The target is the chemotaxis protein CheW from Carnobacterium, possibly a single domain of it.

Target sequence: MEKFIVFTSNHQNFAIPITDVEKIIIMEQPTKIPDTSSYLLGAIPYDENLLPIIDLSERLFKQATAITATTKVIVAEWKTFKIGLVVDDVLSVSNFEEVQAEEA

Starting nanobody, numbered sequentially along the chain: QVQLVESGGGLVQAGGSLRLSCAASGITVSLFIMAWYRQDPGKQRALVARIWWGGYTKYDDSVKGRFTISRDNAKNTVHLQMNSLKPEDTAVYYCNAADVDAFEEYWGQGTQVTVSS

Computed backbone of the complex, before any changes:
């Protein structure tokens, strides 16, 4: 049985397999990377690496996430690195038999 | 069309040096996260060194102080300077390029490094 983390982005529910998630952290101000898309907010130091930070709502809906002191980032595996996904909120861990998930 | 072509591998005695090169086309190496990986027979590829935007670098503990990753933007190449080579450094070395902005990743075909005692 596979478990998913359920989160919101632009007021919609999404799910990501928990095996693709390392952890959830509080948003830190990233260092900007020039000449990149608006949804790549920059990078932060992370576990002796740099973690690219993606605004998922900006990428999917062209609607920037409102960043607050409690904004969360899902640290997820993508190919050979980790990326940080800025989300509105993290709701739960759920089991699904069939899940339609949008992954960045 | 993106291509990564490794060169500079070969046979070298322990204690020697090699300089690997990764010639890139279809990308600008300064805008990508570039890395060198190694693969031992029957094992998965393992990170050796990575260089991020702005020049931040990370190395596997086993190569710190001996290997240096660098970019040459004028030649659009990435290098791995390998000093004080040991027999355990023997592997196929691969160049890797990642475009986090476009969610794309590219690999070269690899170059063999063999270190004899």
């Amino acid at each position: 049985m596979e478990k998913f983390i359920v989160f919101t982005s632009n007021h919609q529910n999404f799910a990501i397999p928990i095996t693709d998630v390392e952890k959830i952290i509080i948003m830190e101000q990233p260092t900007k990377i020039p000449d990149t898309s608006s949804y790549l907010l920059g990078a932060i130091p992370y576990d002796e690496n740099l973690l690219p930070i993606i605004d998922l709502s900006e990428r999917l809906f062209k609607q920037a996430t409102a960043i607050t002191a409690t904004t969360k980032v899902i640290v997820a595996e993508w190919k050979t690195f980790k990326i940080g996904l800025v989300v509105d909120d993290v709701l739960s861990v759920s089991n699904f038999e069939e899940v339609q998930a949008e992954e960045a | 069309q993106v291509q990564l072509v490794e060169s500079g591998g070969g046979l070298v005695q322990a204690g020697g040096s090699l300089r690997l090169s990764c010639a890139a086309s279809g990308i600008t190496v300064s805008l990508f996260i570039m890395a060198w990986y190694r693969q031992d027979p029957g094992k998965q590829r393992a990170l050796v060194a990575r260089i991020w935007w702005g020049g931040y670098t990370k190395y596997d503990d086993s190569v710190k102080g001996r290997f240096t990753i660098s970019r040459d933007n004028a030649k659009n190449t990435v290098h791995l300077q390998m000093n004080s080579l040991k027999p355990e450094d023997t592997a196929v070395y691969y160049c890797n390029a990642a475009d986090v902005d476009a969610f794309e990743e590219y690999w070269g075909q690899g170059t063999q490094v063999t270190v004899s005692s």

All structures and outcomes here are computed, each effect being judged from a predicted interface with no laboratory measurement.

## Mutant 1: position 105

Tyrosine in place of the binder's Glu105, in CDR3, is predicted to be harmful. The glutamate lies against the target's Lys79 and Thr80 and hydrogen-bonds to the latter. The mutant cannot be placed reliably, perhaps because a ring crowds this loop, so the starting design remains the current lead.

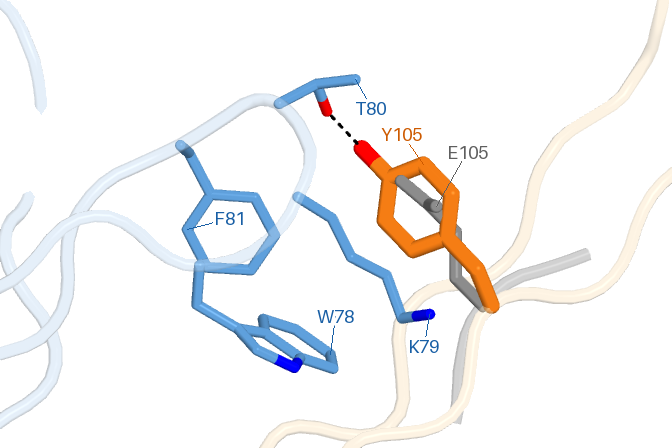
Tyrosine in place of Glu105 near target Lys79 and Thr80, with the old side chain gray, the new one orange and target residues blue. Dashes in these pictures mark polar contacts in a single prediction; only those that persist from model to model count as bonds in the text.

## Mutant 2: position 50

With glutamate in place of Arg50 in CDR2, predicted binding is greatly reduced. Arginine rests against the target's Phe81, and no dependable complex emerges without it. A shorter, negative side chain probably suits that aromatic ring poorly.

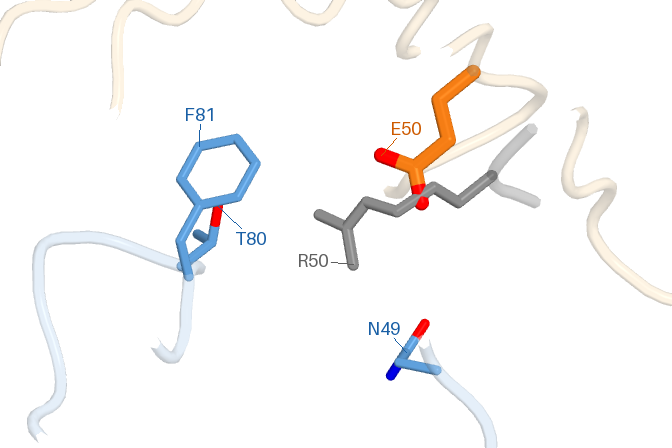
Glutamate in place of Arg50, with target Asn49, Thr80 and Phe81.

## Mutant 3: positions 33 and 56

Leucine in place of Ile33 (CDR1) and arginine in place of Tyr56 (CDR2) together rank worse. The binder's Ile33 touches target Phe81, while Tyr56 covers target Glu48, Asn49 and Leu50 and hydrogen-bonds to the Glu48 backbone. The mutant's placement is uncertain, and either replacement could be responsible.

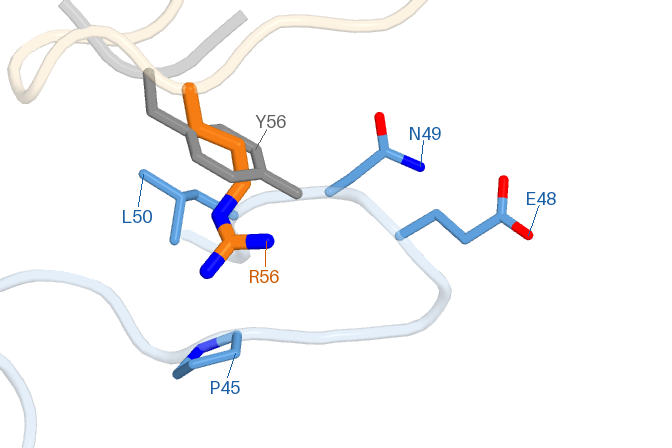
Arginine in place of Tyr56, with target Glu48, Asn49 and Leu50.

## Mutant 4: positions 50, 99, 101 and 105

This mutant has tyrosine in place of Arg50 and, in CDR3, glycine in place of Asp99, lysine in place of Asp101 and isoleucine in place of Glu105. It ranks far worse and has no reliable binding geometry. Asp99 only grazes the target, but Asp101 hydrogen-bonds to target Ser37 and Tyr39. Lysine may disturb that network, though the changes at 50 and 105 also affect interface residues.

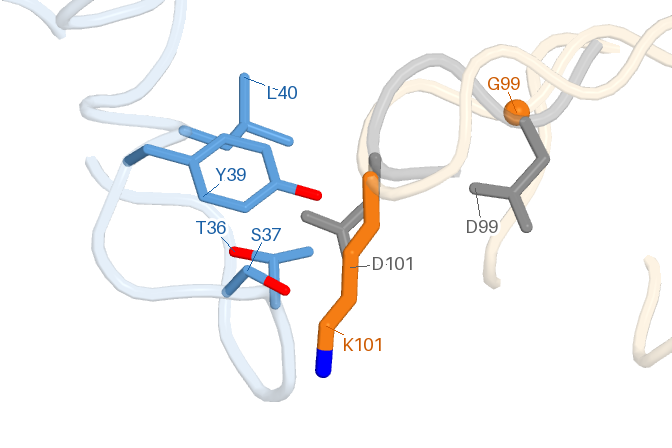
Lysine in place of Asp101 and glycine in place of Asp99, laid onto the earlier pose beside target Thr36, Ser37, Tyr39 and Leu40.

## Mutant 5: positions 98 and 101

Glycine in place of Ala98 and glutamine in place of Asp101, both in CDR3, are predicted to be helpful, and this mutant becomes the current lead. Glutamine keeps the hydrogen bonds to target Ser37 and Tyr39 and now also lies against Tyr39, while glycine largely withdraws from target Phe81. A longer, neutral amide may fit this loop more comfortably, but neither replacement is tested alone.

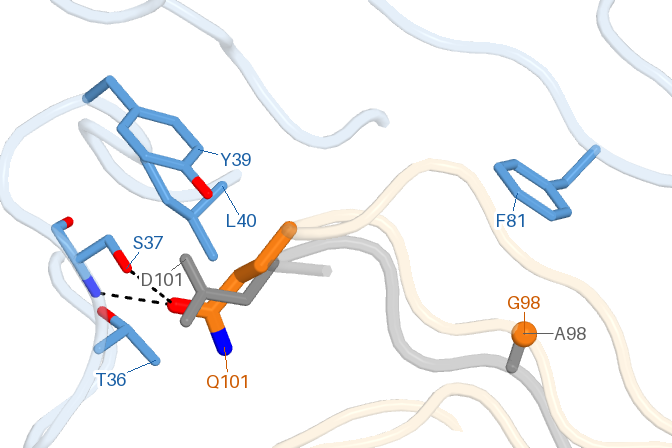
Glutamine in place of Asp101 and glycine in place of Ala98, with target Ser37, Tyr39, Leu40 and Phe81.

## Mutant 6: positions 31, 50, 53 and 99

Aspartate in place of Leu31 (CDR1), histidine in place of Arg50, tyrosine in place of Trp53 (CDR2) and valine in place of Asp99 sharply reduce predicted binding. In the current lead, Arg50 hydrogen-bonds to the target's Thr80 backbone and Trp53 covers target Ile33, Ala43 and Pro52, whereas Leu31 and Asp99 are peripheral. Smaller residues at 50 and 53 could explain why no convincing complex forms.

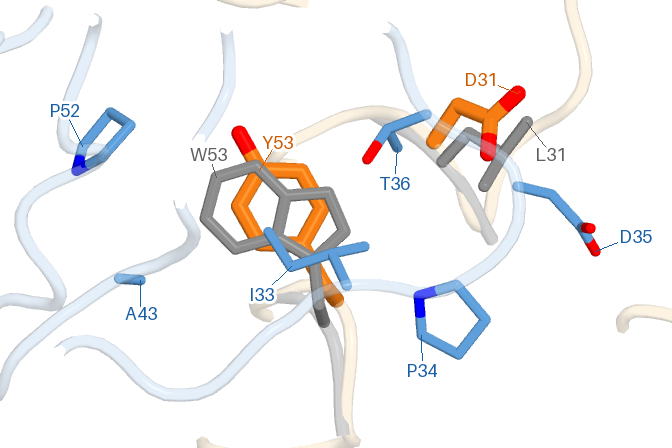
Tyrosine in place of Trp53 and aspartate in place of Leu31, laid onto the earlier pose beside target Ile33, Asp35, Ala43 and Pro52.

## Mutant 7: positions 56 and 58

A CDR2 mutant with lysine in place of Tyr56 and glutamine in place of Lys58 ranks worse. Lysine preserves the tyrosine's contacts, and position 58 shifts from target Glu48 to Asn49. The binder's Trp52 also loses its hydrogen bond to the target's Leu50 backbone. Removing the positive charge at 58, beside Glu48, may contribute.

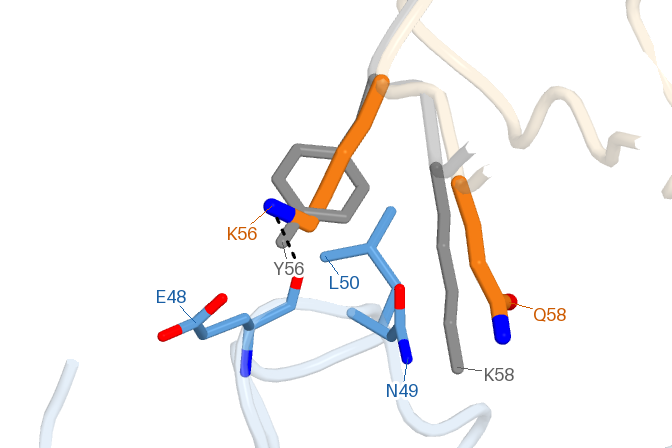
Lysine in place of Tyr56 and glutamine in place of Lys58, with target Glu48, Asn49 and Leu50.

## Mutant 8: position 105

Predicted binding is improved by alanine in place of Glu105, giving a new current lead. Alanine still meets target Lys79 and Thr80. The glutamate's hydrogen bond to Thr80 disappears, but the binder's Asn96 now supplies one. Given the earlier result with tyrosine, a small side chain seems to let this loop settle best.

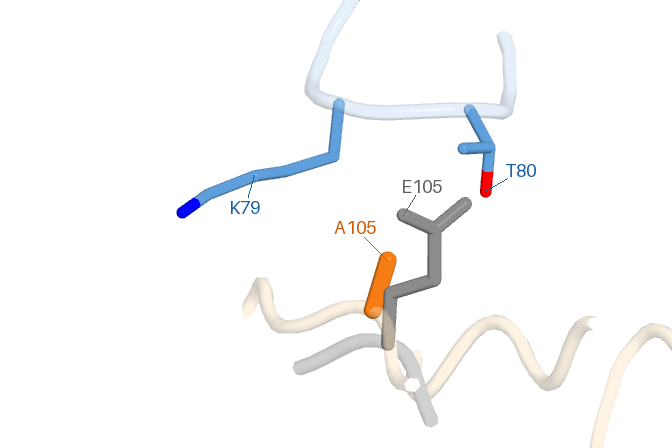
Alanine in place of Glu105, with target Lys79 and Thr80.

## Mutant 9: positions 33, 56, 98 and 101

Lysine in place of Ile33, tryptophan in place of Tyr56, threonine in place of Gly98 and glutamate in place of Gln101 are together predicted to be very harmful. The modelled arrangement is unreliable. Possible causes include charge and bulk beside target Phe81, from positions 33 and 98, and a carboxylate replacing the amide at the target's Ser37 loop.

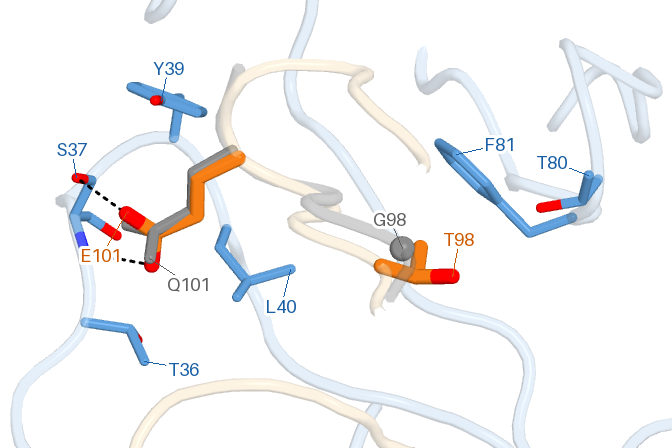
Glutamate in place of Gln101 and threonine in place of Gly98, with target Ser37, Tyr39, Thr80 and Phe81.

## Mutant 10: position 53

Isoleucine in place of Trp53 ranks far worse. The indole spans target Ile33, Ala43 and Pro52, and the mutant finds no well-defined position. Since isoleucine is also nonpolar, this patch appears to need the breadth of the ring.

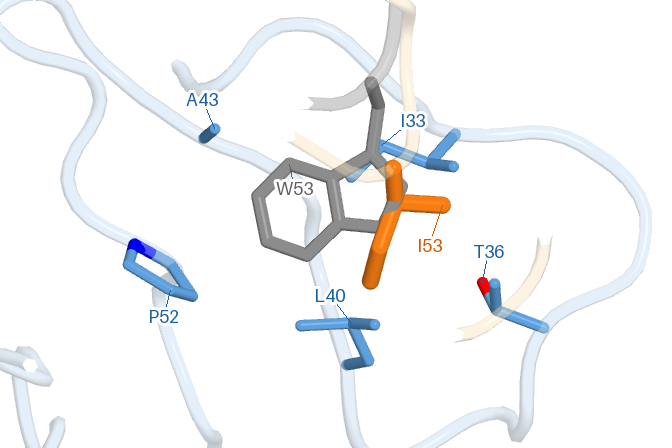
Isoleucine in place of Trp53, with target Ile33, Ala43 and Pro52.

## Mutant 11: positions 56 and 98

With alanine in place of Tyr56 and aspartate in place of Gly98, predicted binding is much reduced and the docking is uncertain. Alanine is probably too short to cover target Glu48, Asn49 and Leu50, and aspartate would bring charge near target Phe81. The two effects cannot be separated.

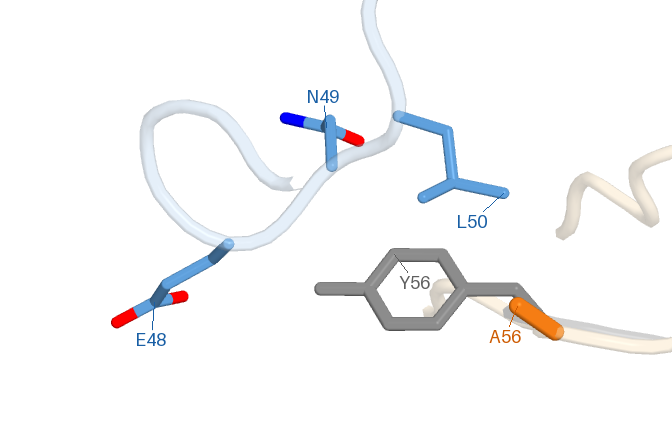
Alanine in place of Tyr56, with target Glu48, Asn49 and Leu50.

## Mutant 12: positions 33, 99, 100 and 101

Leucine in place of Ile33, lysine in place of Asp99, serine in place of Val100 and asparagine in place of Gln101 rank far worse, with no trustworthy complex. Val100, in CDR3, sits against the target's nonpolar Pro52, Ile54 and Phe81. Serine would probably fill this site poorly, and asparagine shortens the reach toward target Ser37, but no single cause is established.

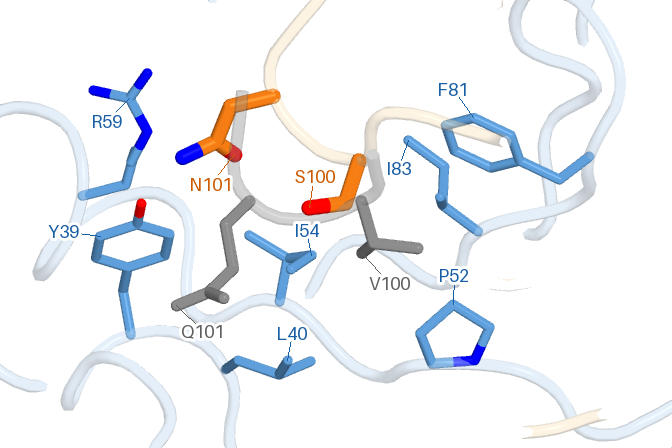
Asparagine in place of Gln101 and serine in place of Val100, laid onto the earlier pose beside target Tyr39, Leu40, Pro52, Ile54 and Phe81.

## Mutant 13: position 103

Tyrosine in place of Phe103 in CDR3 is predicted to be harmful. Phenylalanine nestles among target Ile54, Trp78 and Ile83. Tyrosine trades Ile54 for target Arg59, and its backbone loses the hydrogen bond to Trp78, suggesting that the hydroxyl shifts the ring in a mostly hydrophobic site.

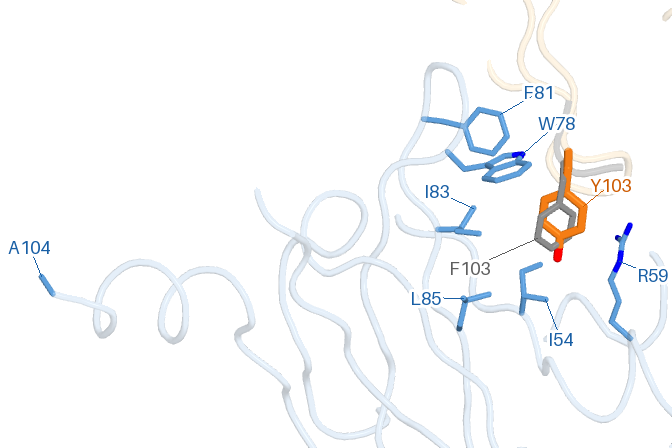
Tyrosine in place of Phe103, with target Ile54, Arg59, Trp78 and Ile83.

## Mutant 14: position 30

Arginine in place of Ser30 in CDR1 ranks better and is carried forward as the current lead. Serine makes no lasting contact, whereas arginine forms a salt bridge with target Asp35. Its length and charge apparently extend the interface without disturbing the rest.

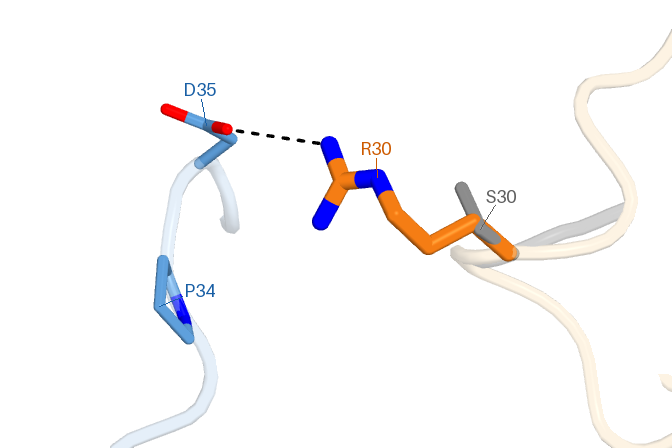
Arginine in place of Ser30, with target Pro34 and Asp35.

## Mutant 15: position 58

Predicted binding is reduced by asparagine in place of Lys58. The contact with target Glu48 gives way to a hydrogen bond with Asn49. The binder's Tyr56 regains its bond to the Glu48 backbone, but Trp52 loses its own to Leu50. As in mutant 7, an amide here may draw CDR2 into a less favorable position.

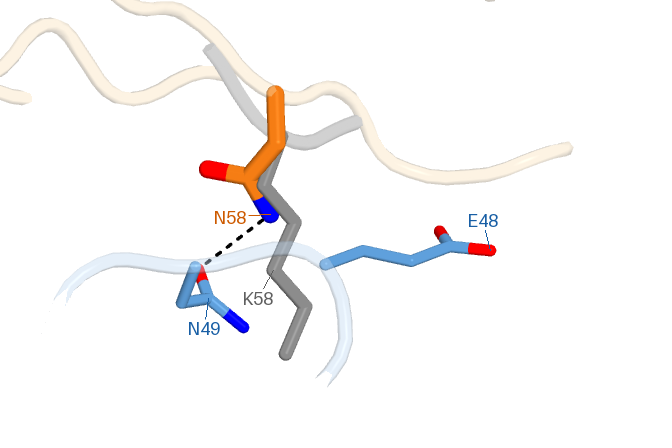
Asparagine in place of Lys58, with target Glu48 and Asn49.

## Mutant 16: positions 32, 52, 56 and 58

Methionine in place of Phe32 (CDR1), phenylalanine in place of Trp52 (CDR2), lysine in place of Tyr56 and glycine in place of Lys58 improve predicted binding, and the mutant becomes the current lead. Phe52 and Lys56 keep contact with target Asn49 and Leu50, while Met32 and Gly58 make no steady contact. The hydrogen bond to Leu50 and the packing against Glu48 are both lost, so the contacts do not explain the gain.

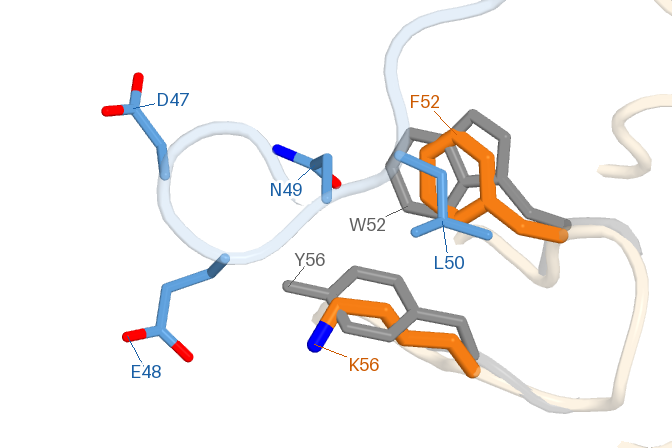
Lysine in place of Tyr56 and phenylalanine in place of Trp52, with target Glu48, Asn49 and Leu50.

## Mutant 17: position 96

Glycine in place of Asn96 in CDR3 is predicted to be very harmful. Asparagine touches and hydrogen-bonds to target Thr80, and without it the nanobody cannot be placed with confidence. Glycine removes that anchor and may also loosen the base of the loop.

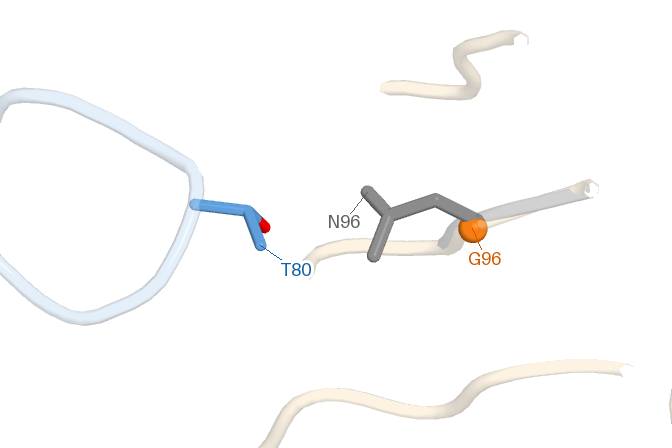
Glycine in place of Asn96, laid onto the earlier pose beside target Thr80.

## The resulting design

Mutant 16 is the best overall, ranking far better than the start with a confidently predicted interface. It carries Arg30, Met32, Phe52, Lys56, Gly58, Gly98, Gln101 and Ala105.

Final sequence: QVQLVESGGGLVQAGGSLRLSCAASGITVRLMIMAWYRQDPGKQRALVARIFWGGKTGYDDSVKGRFTISRDNAKNTVHLQMNSLKPEDTAVYYCNAGDVQAFEAYWGQGTQVTVSS

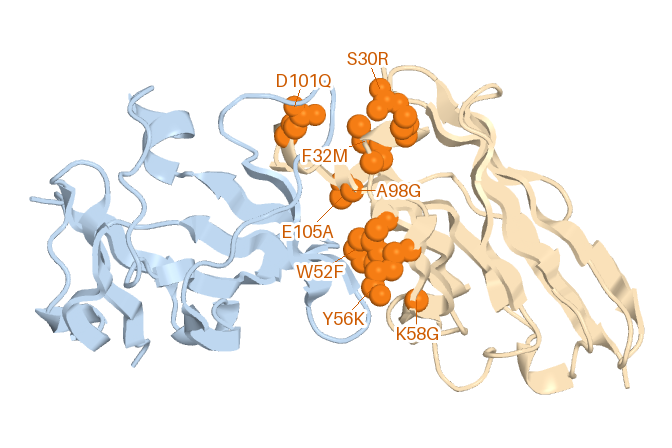
The final complex, with the target pale blue, the binder pale orange and side chains that differ from the start as orange spheres.

The predictions favor a binder that covers CheW's nonpolar surface with tryptophan at 53 over target Ile33, Ala43 and Pro52, and phenylalanine at 103 against target Ile54 and Trp78. The binder's Ile33 and Val100 add contact with target Phe81, though neither is tested alone. The favored polar anchors are arginine at 50 and asparagine at 96 for target Thr80, and arginine at 30 for target Asp35. Glutamine at 101 serves the target's Ser37 loop, and the binder's Glu104 pairs with target Lys79.

Position 105 does best when small, while the CDR2 edge over target Asn49 and Leu50 accepts Phe52, Lys56 and Gly58 in combination. The predictions disfavor shrinking Trp53, reversing the charge at 50, removing the Asn96 side chain, placing tyrosine at 103 or 105, and placing asparagine at 58.